The target is a glyoxalase-like domain-containing protein from Pseudomonadota.

Target sequence: MYKGFKALVFATVFFATLFSNATQSKDVKMSGPAQNGVLIYSSNLPHLAEFYEQLFGMRVTRETQDFISLDRDGFNLIIHVPPFDIPQDSFSPIKLFLSVENMEATREKAVNLGGKAFDGEWANPIFKVSNIADREGNHIQIREFKNPNKGL

Starting binder: NNFSDNEKVGGLTIRDFKKYEYLGLLVEVIESLDWDKMTPELRKKLREHQKALEDALAEIRKKKGMPPSKELNKMVDFKELNKAIEEAI

Predicted structure:
Amino acid sequence: MYKGFKALVFATVFFATLFSNATQSKDVKMSGPAQNGVLIYSSNLPHLAEFYEQLFGMRVTRETQDFISLDRDGFNLIIHVPPFDIPQDSFSPIKLFLSVENMEATREKAVNLGGKAFDGEWANPIFKVSNIADREGNHIQIREFKNPNKGL
Amino acid sequence: NNFSDNEKVGGLTIRDFKKYEYLGLLVEVIESLDWDKMTPELRKKLREHQKALEDALAEIRKKKGMPPSKELNKMVDFKELNKAIEEAI
């Protein structure tokens, strides 16, 4: 006698959630890869994305099995699956990424300013990427776009 | 350079962790392309490359380790992926 009530309540909640998410996804289609923002590691992407959507009004722009991307007024947040379950005291789950005009010059200046430039450079037809650290050892991914979009 | 590169996070060196990040960034690059402007053949190629990247990311997570470059290059054809991205832009 009660299975119909539980099914109805579950269906109502599921239906409302679907409409909410679909409406948000339609309104936020960003062009090109994100240039500046923050990367956060999480093993439960939808759960963490919902926090930022509900608390800060961030909008989902892309969703895959490996990451969820959100935007608010040009600030980008990428919630990404980490390679393994990382103890918090051994790894910062939060990392900046910033676009730069010249990666080699930025790396050189970072070292001159008391930071570090890490080994590893990877490239694709849109940009190349490497990593630096600031004076306090906070890691920063830098992205040099081959066609910088100065009008955006 | 060696200071942070030699540190480990779980079973990965810092450099290998950053390589894992880059593989995920390639999925973002693929998702960011203008899919409406592509031919059906190019869409199929890019989805196959994306699947290969996603499988490689899952394998790294499963094994908690970065495969040697030879094995990674067998999983993902980075030259052909980059050609497909170039074609799409």

All structures here are predicted, and every binding outcome is inferred from them rather than measured.

The first step is S4E/K19G. The binder's loop residue S4 has no lasting contact with the target, while K19, in helix 1, rests against target W122. Computed binding is about unchanged. E4 forms a salt bridge with target K116, and G19 only grazes W122. The two effects may cancel, or neither may matter much. The starting design remains the parent.

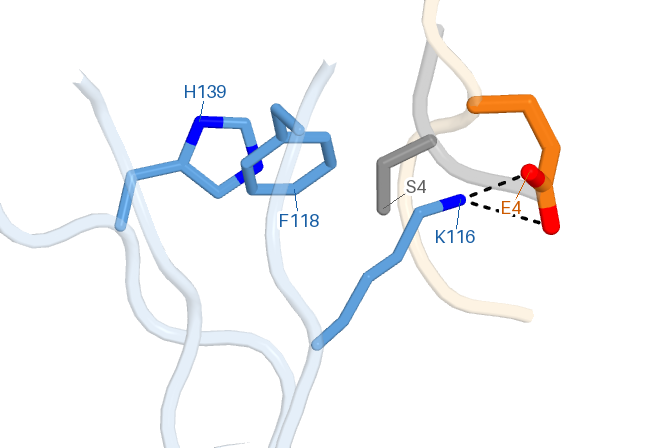
S4E near target K116, F118 and H139, with the old side chain in gray, the new one in orange and target residues in blue. The close-ups each come from a single predicted structure, whose polar contacts are dashed; a bond that most other predictions lack is treated as absent in the text.

E21V replaces a helix 1 glutamate that hydrogen-bonds to target Y41 and forms a salt bridge with K95, both on strands. The result is a large predicted loss, and the substitution is dropped. The variant cannot be placed on the target with confidence. Valine has neither charge nor a hydrogen-bonding side chain, so it probably leaves those polar target groups without a partner.

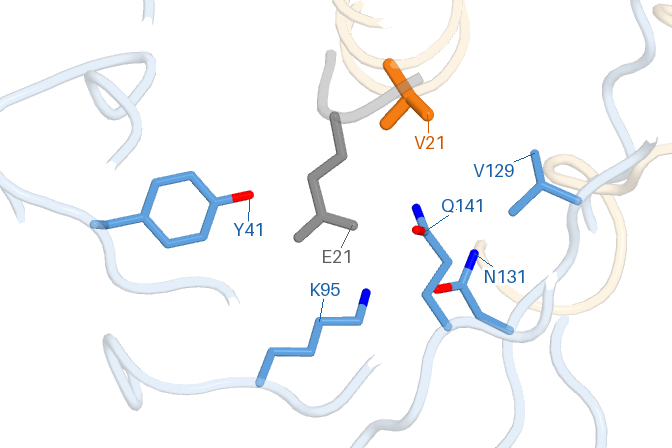
E21V laid onto the parent's pose, with target Y41, K95, V129, N131 and Q141.

In I14V/N82D, the binder's I14 in helix 1 only brushes target H139, and its N82 in helix 4 lies against N124 and P125. Computed binding goes up, and this design becomes the parent. V14 settles against target F118, while D82 keeps the contact with P125 alone. The shorter valine may fit better beside the aromatic ring, but the gain cannot be assigned to either substitution.

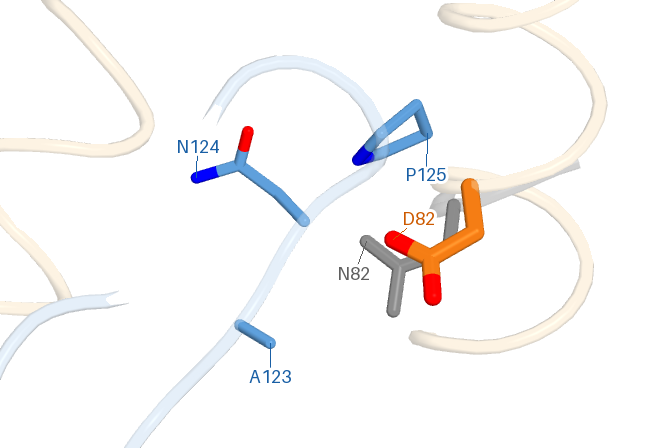
N82D beside target A123, N124 and P125.

N1Q lengthens the binder's N-terminal residue, which sits in a loop and has no consistent target partner. Predicted binding holds roughly level, so the parent stays. Q1 skims target F91 and S92, and the binder's V29 picks up I126. A light touch from a presumably mobile chain end seems to add little.

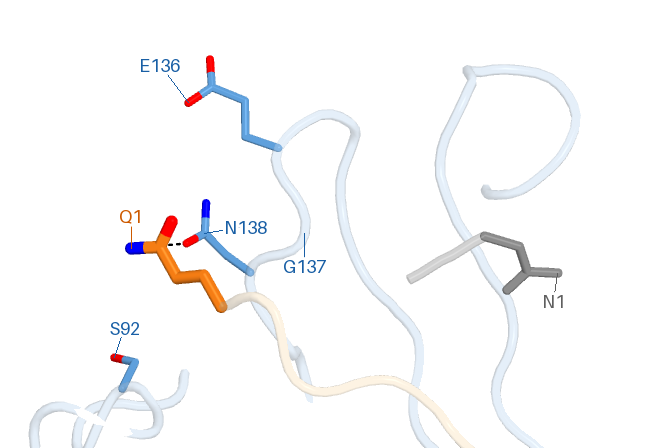
N1Q with the parent laid onto the new pose, near target S92, E136, G137 and N138.

K19Y/Y22K changes two helix 1 residues that touch target W122. Y22 also lies against V129 and hydrogen-bonds to N124 and the backbone of A123. Computed binding goes down sharply, and the pair is discarded. No reliable pose emerges. Trading the ring and hydroxyl of Y22 for a flexible, charged chain is a plausible cause, though the added bulk at binder position 19 could contribute.

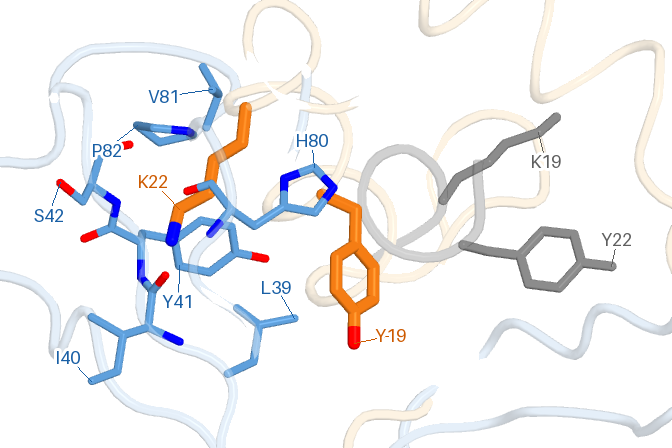
K19Y/Y22K laid onto the parent's pose, with target L39, Y41, H80 and neighboring residues.

Y22L changes that tyrosine alone, with its contacts to target W122 and V129 and its hydrogen bonds to A123 and N124. A large predicted loss follows, and the parent keeps Y22. Leucine still reaches W122 and V129 but makes no hydrogen bonds. The binder's L26 gains W122, while V14 loses F118 and R15 loses W122. Hydrophobic contact alone appears insufficient here, probably because tyrosine both covers the surface and ties down the adjoining target strand.

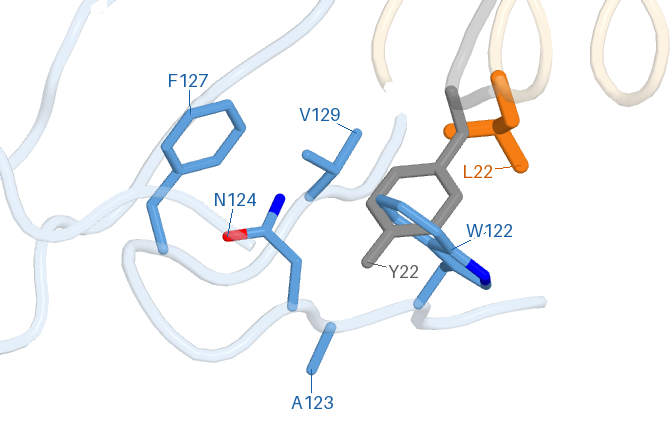
Y22L among target W122, A123, N124, F127 and V129.

G10V adds a side chain in the binder's N-terminal loop, where G10 passes lightly by target F84. Computed binding goes down, and glycine is retained. V10 finds no regular partner, and the binder's E28 loses a salt bridge to target R62, although V29 gains I126. The loop may need a backbone shape that glycine allows and a branched residue resists.

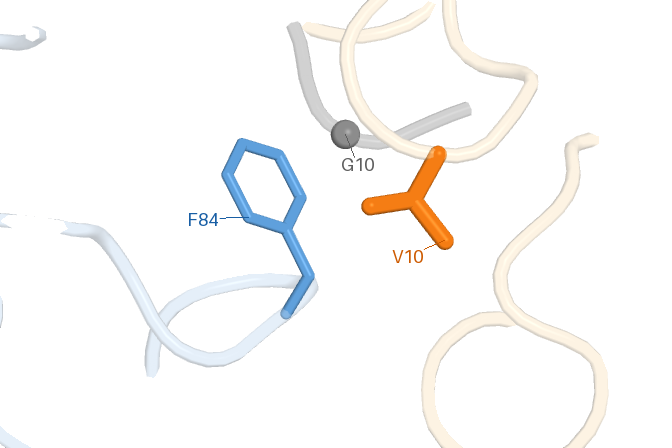
G10V next to target F84.

Q50R alters a helix 2 glutamine that makes only glancing contact with target T64. This gives a predicted loss and is not kept. R50 makes no persistent target contact, while the binder's V29 again gains I126. The contacts do not explain the drop.

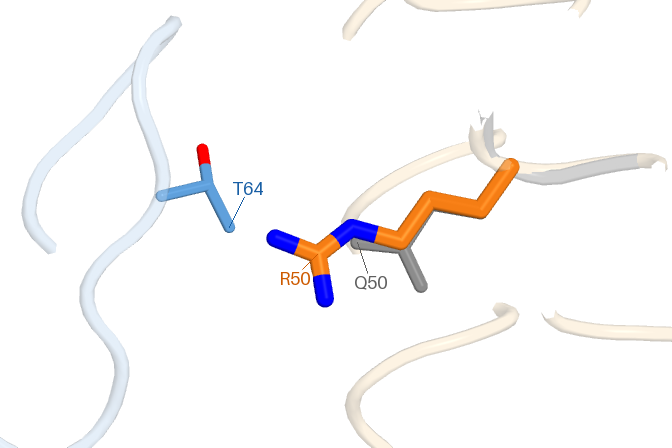
Q50R near target T64.

G24P falls within helix 1, where the binder's glycine lightly meets target F67 and H80. Computed binding goes down steeply, leaving the parent in place. P24 has no stable contact and the binder shifts: V9 and L12 come away from target F84, and L12 from P83, while V29 gains N124 and I89 gains P125. Proline cannot donate a backbone hydrogen bond, so it probably distorts the helix that carries most of the interface.

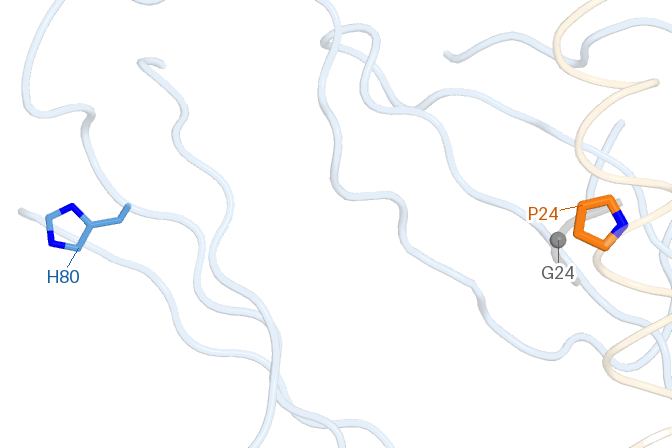
G24P beside target H80.

L25S swaps a helix 1 leucine, which contacts target F127 and R143, for a small polar residue. It brings a predicted gain and is carried forward. S25 still touches F127. Elsewhere, the binder's N1 meets target F91 and pairs with the backbone of S92, and the backbone of F3 hydrogen-bonds to H139. Serine may relieve crowding beside the charged R143 and let the binder seat better, though the link to the distant N-terminus is uncertain.

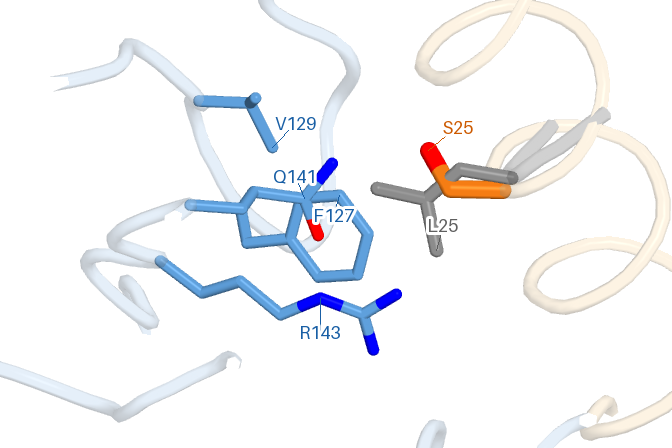
L25S with target F127, V129, Q141 and R143.

K19I/Y22N revisits the helix 1 pair at target W122, where Y22 also touches V129 and hydrogen-bonds to A123 and N124. The predicted loss is large, and neither substitution survives. Both new residues touch W122, but N22 keeps none of the tyrosine's other interactions, and the binder's N-terminal contacts with F91, S92 and H139 disappear. Asparagine is polar but likely too short. This agrees with Y22L, although a share for K19I cannot be excluded.

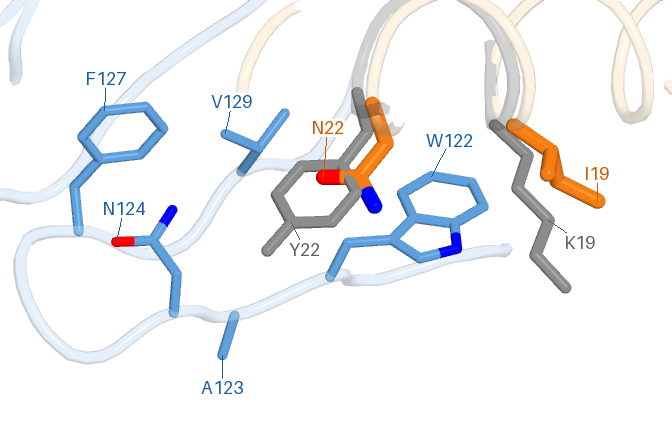
K19I/Y22N facing target W122, A123, N124, F127 and V129.

F17L acts on a helix 1 phenylalanine nestled among target Y41, P83, F84 and F91. Computed binding goes down, so F17 stays. Leucine reaches only P83 and F91. The binder's N-terminus gives up its contacts with F91, S92 and H139, and new ones from F3 to target S90 and from D5 to the D119 backbone do not compensate. This largely aromatic pocket seems to need the size and flat face of a ring.

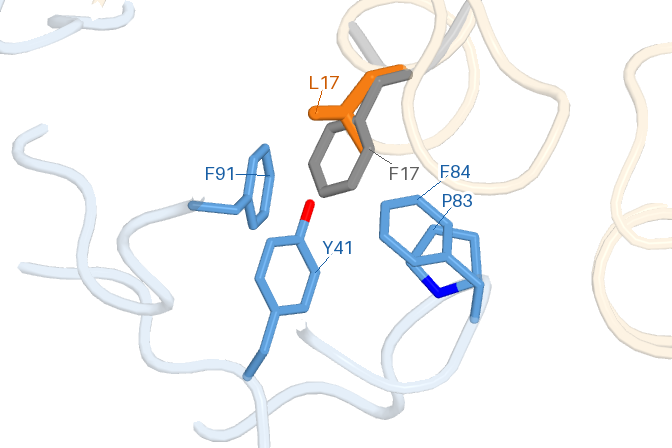
F17L among target Y41, P83, F84 and F91.

K18N shortens a helix 1 lysine that touches target F118, W122 and N131, hydrogen-bonds to H139 and sits close to the like charge of K95. Computed binding goes up, making this the new parent. N18 hydrogen-bonds to K95 and keeps W122 and N131. The binder's N2 also gains a hydrogen bond to the S92 backbone, and V14 gains H139. The likely reason is that a repulsion between lysines gives way to a favorable polar pairing.

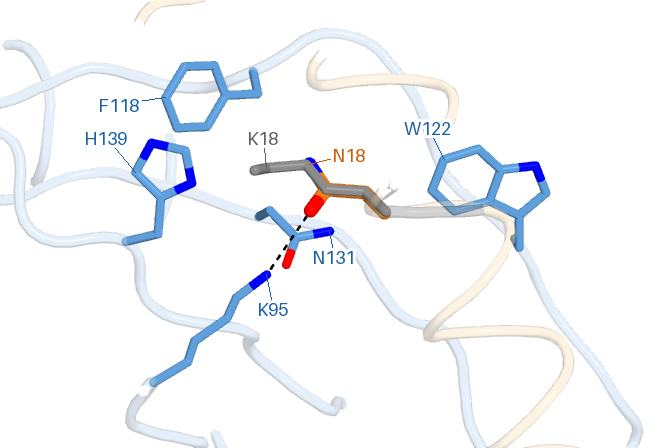
K18N with target K95, F118, W122, N131 and H139.

L26M/V29Y changes two residues farther along helix 1, where L26 lies against target N124 and V29 against I126 and F127. The outcome is a predicted loss, and both are set aside. The old contacts persist, with M26 adding F127 and Y29 adding P33. However, the binder's S32 loses P33 and E28 loses its salt bridge to R62. The extra reach may displace useful neighbors, but the two substitutions cannot be separated.

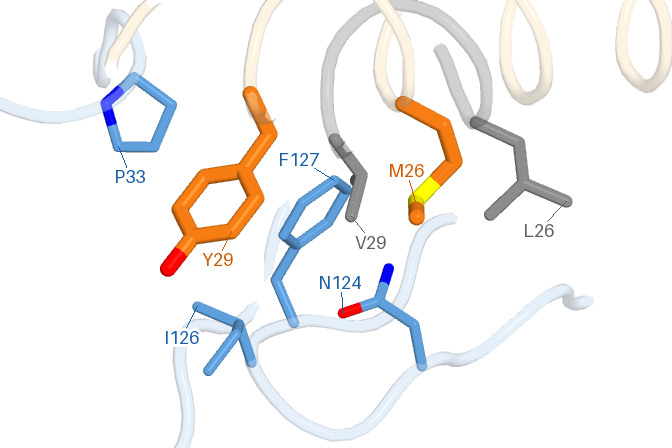
L26M/V29Y against target P33, N124, I126 and F127.

E21W/D34W introduces two tryptophans. In the current parent, E21 touches target L39, hydrogen-bonds to Y41 and Q141 and forms its salt bridge with K95, whereas the binder's loop residue D34 has no regular target contact. Computed binding goes down a long way, and the parent stands. The variant has no dependable pose. Given E21V, removal of the carboxylate is the likelier cause, perhaps compounded by bulk, though D34W is not tested alone.

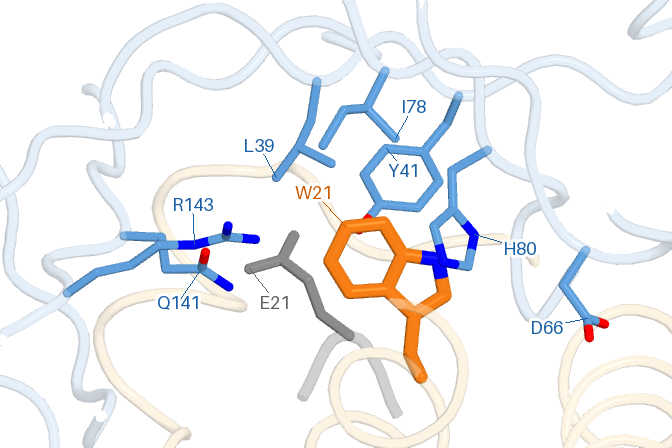
E21W laid onto the parent's pose, with target L39, Y41, H80, Q141 and R143.

I85L exchanges a helix 4 isoleucine, resting on the target's loop residues P125 and I126, for its isomer. There is a predicted loss, so isoleucine is kept. L85 touches the same residues, and the contacts offer no explanation. The different branching may simply fit this loop less closely.

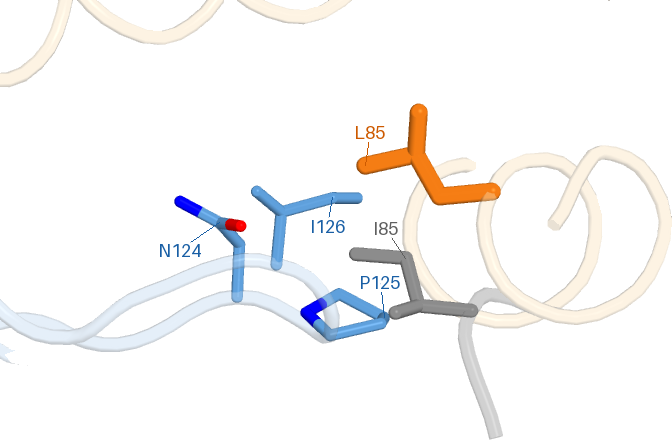
I85L beside target N124, P125 and I126.

E21I/E28D changes two helix 1 glutamates. E21 engages target L39, Y41, K95 and Q141, while E28 touches P33 and F67, hydrogen-bonds to the A34 backbone and forms salt bridges with R62 and R143. The pair produces a large predicted loss and is not adopted. I21 makes only nonpolar contact, with Y41 and H80. D28 keeps R62 and F67 but loses P33, A34 and R143, and the binder's N1 loses its hydrogen bonds to S92 and I94. Aspartate looks too short to span both arginines, but E21V suggests that losing E21 could account for the drop by itself.

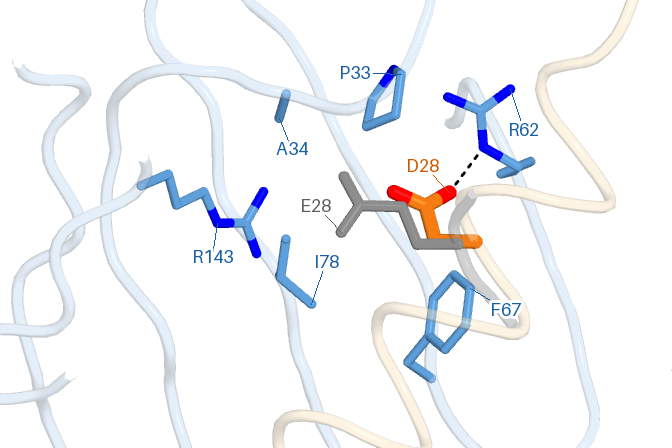
E28D with target P33, A34, R62, F67, I78 and R143.

In F3Q/K19M, the binder's loop residue F3 lies against target F91 and H139 and hydrogen-bonds to H139 through its backbone, while K19 in helix 1 touches W122. Computed binding goes down, and the parent is unchanged. M19 keeps W122, but Q3 has no lasting contact, and N1 lets go of F91 and S92 even as S4 gains K116. The F3 ring probably anchors the N-terminus, though K19M may also play a part.

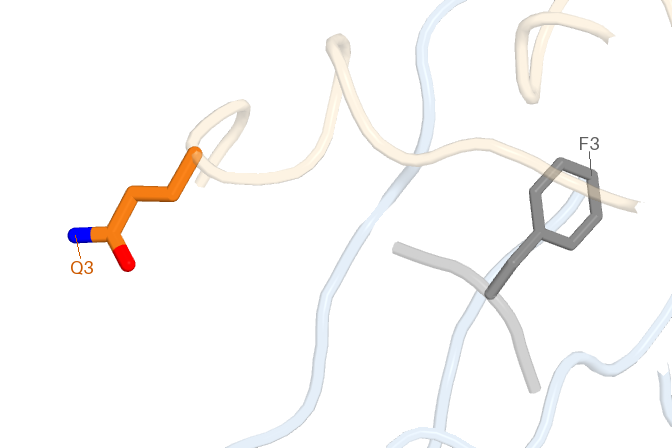
F3Q with the parent laid onto the new pose, with no target residue close enough to be drawn.

The best design overall carries I14V/K18N/L25S/N82D. It shows a large predicted gain over the start, and its interface is modelled with confidence.

Final binder: NNFSDNEKVGGLTVRDFNKYEYLGSLVEVIESLDWDKMTPELRKKLREHQKALEDALAEIRKKKGMPPSKELNKMVDFKELDKAIEEAI

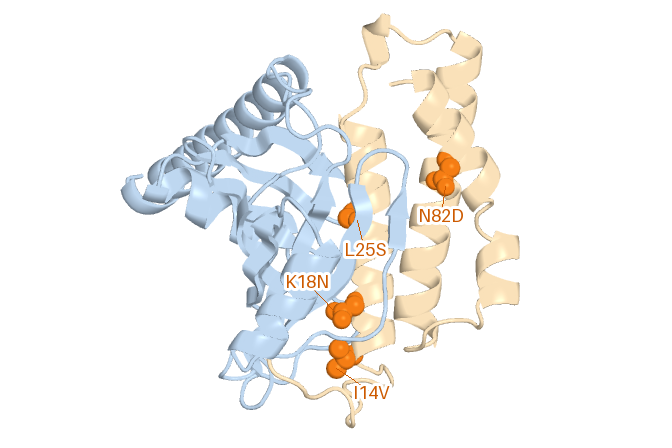
The whole final complex, with the target in pale blue, the binder in pale orange and the side chains that differ from the start as orange spheres.

Against this target, the predictions favor an unbroken helix 1 with chemically matched side chains. Binder position 21 calls for glutamate, to meet target Y41, K95 and Q141. Position 22 calls for tyrosine, which lies on W122 and V129 while hydrogen-bonding to A123 and N124. Position 17 prefers an aromatic ring in the pocket formed by Y41, P83, F84 and F91. Glutamate at 28 reaches both R62 and R143, although its value is not tested in isolation. The predictions also favor a neutral hydrogen-bonding residue at 18, beside target K95, and a small polar one at 25, beside F127 and R143.

Around that core, the favored binder keeps glycine at 10, isoleucine at 85 against target P125 and I126, and probably phenylalanine at 3 to hold the N-terminus against F91 and H139. V14 and D82 are supported only as a pair. The predictions argue against hydrophobic replacements for E21, nonaromatic ones for Y22 or F17, proline at 24, arginine at 50, a positive charge beside target K95, and enlarging binder positions 26 and 29 together.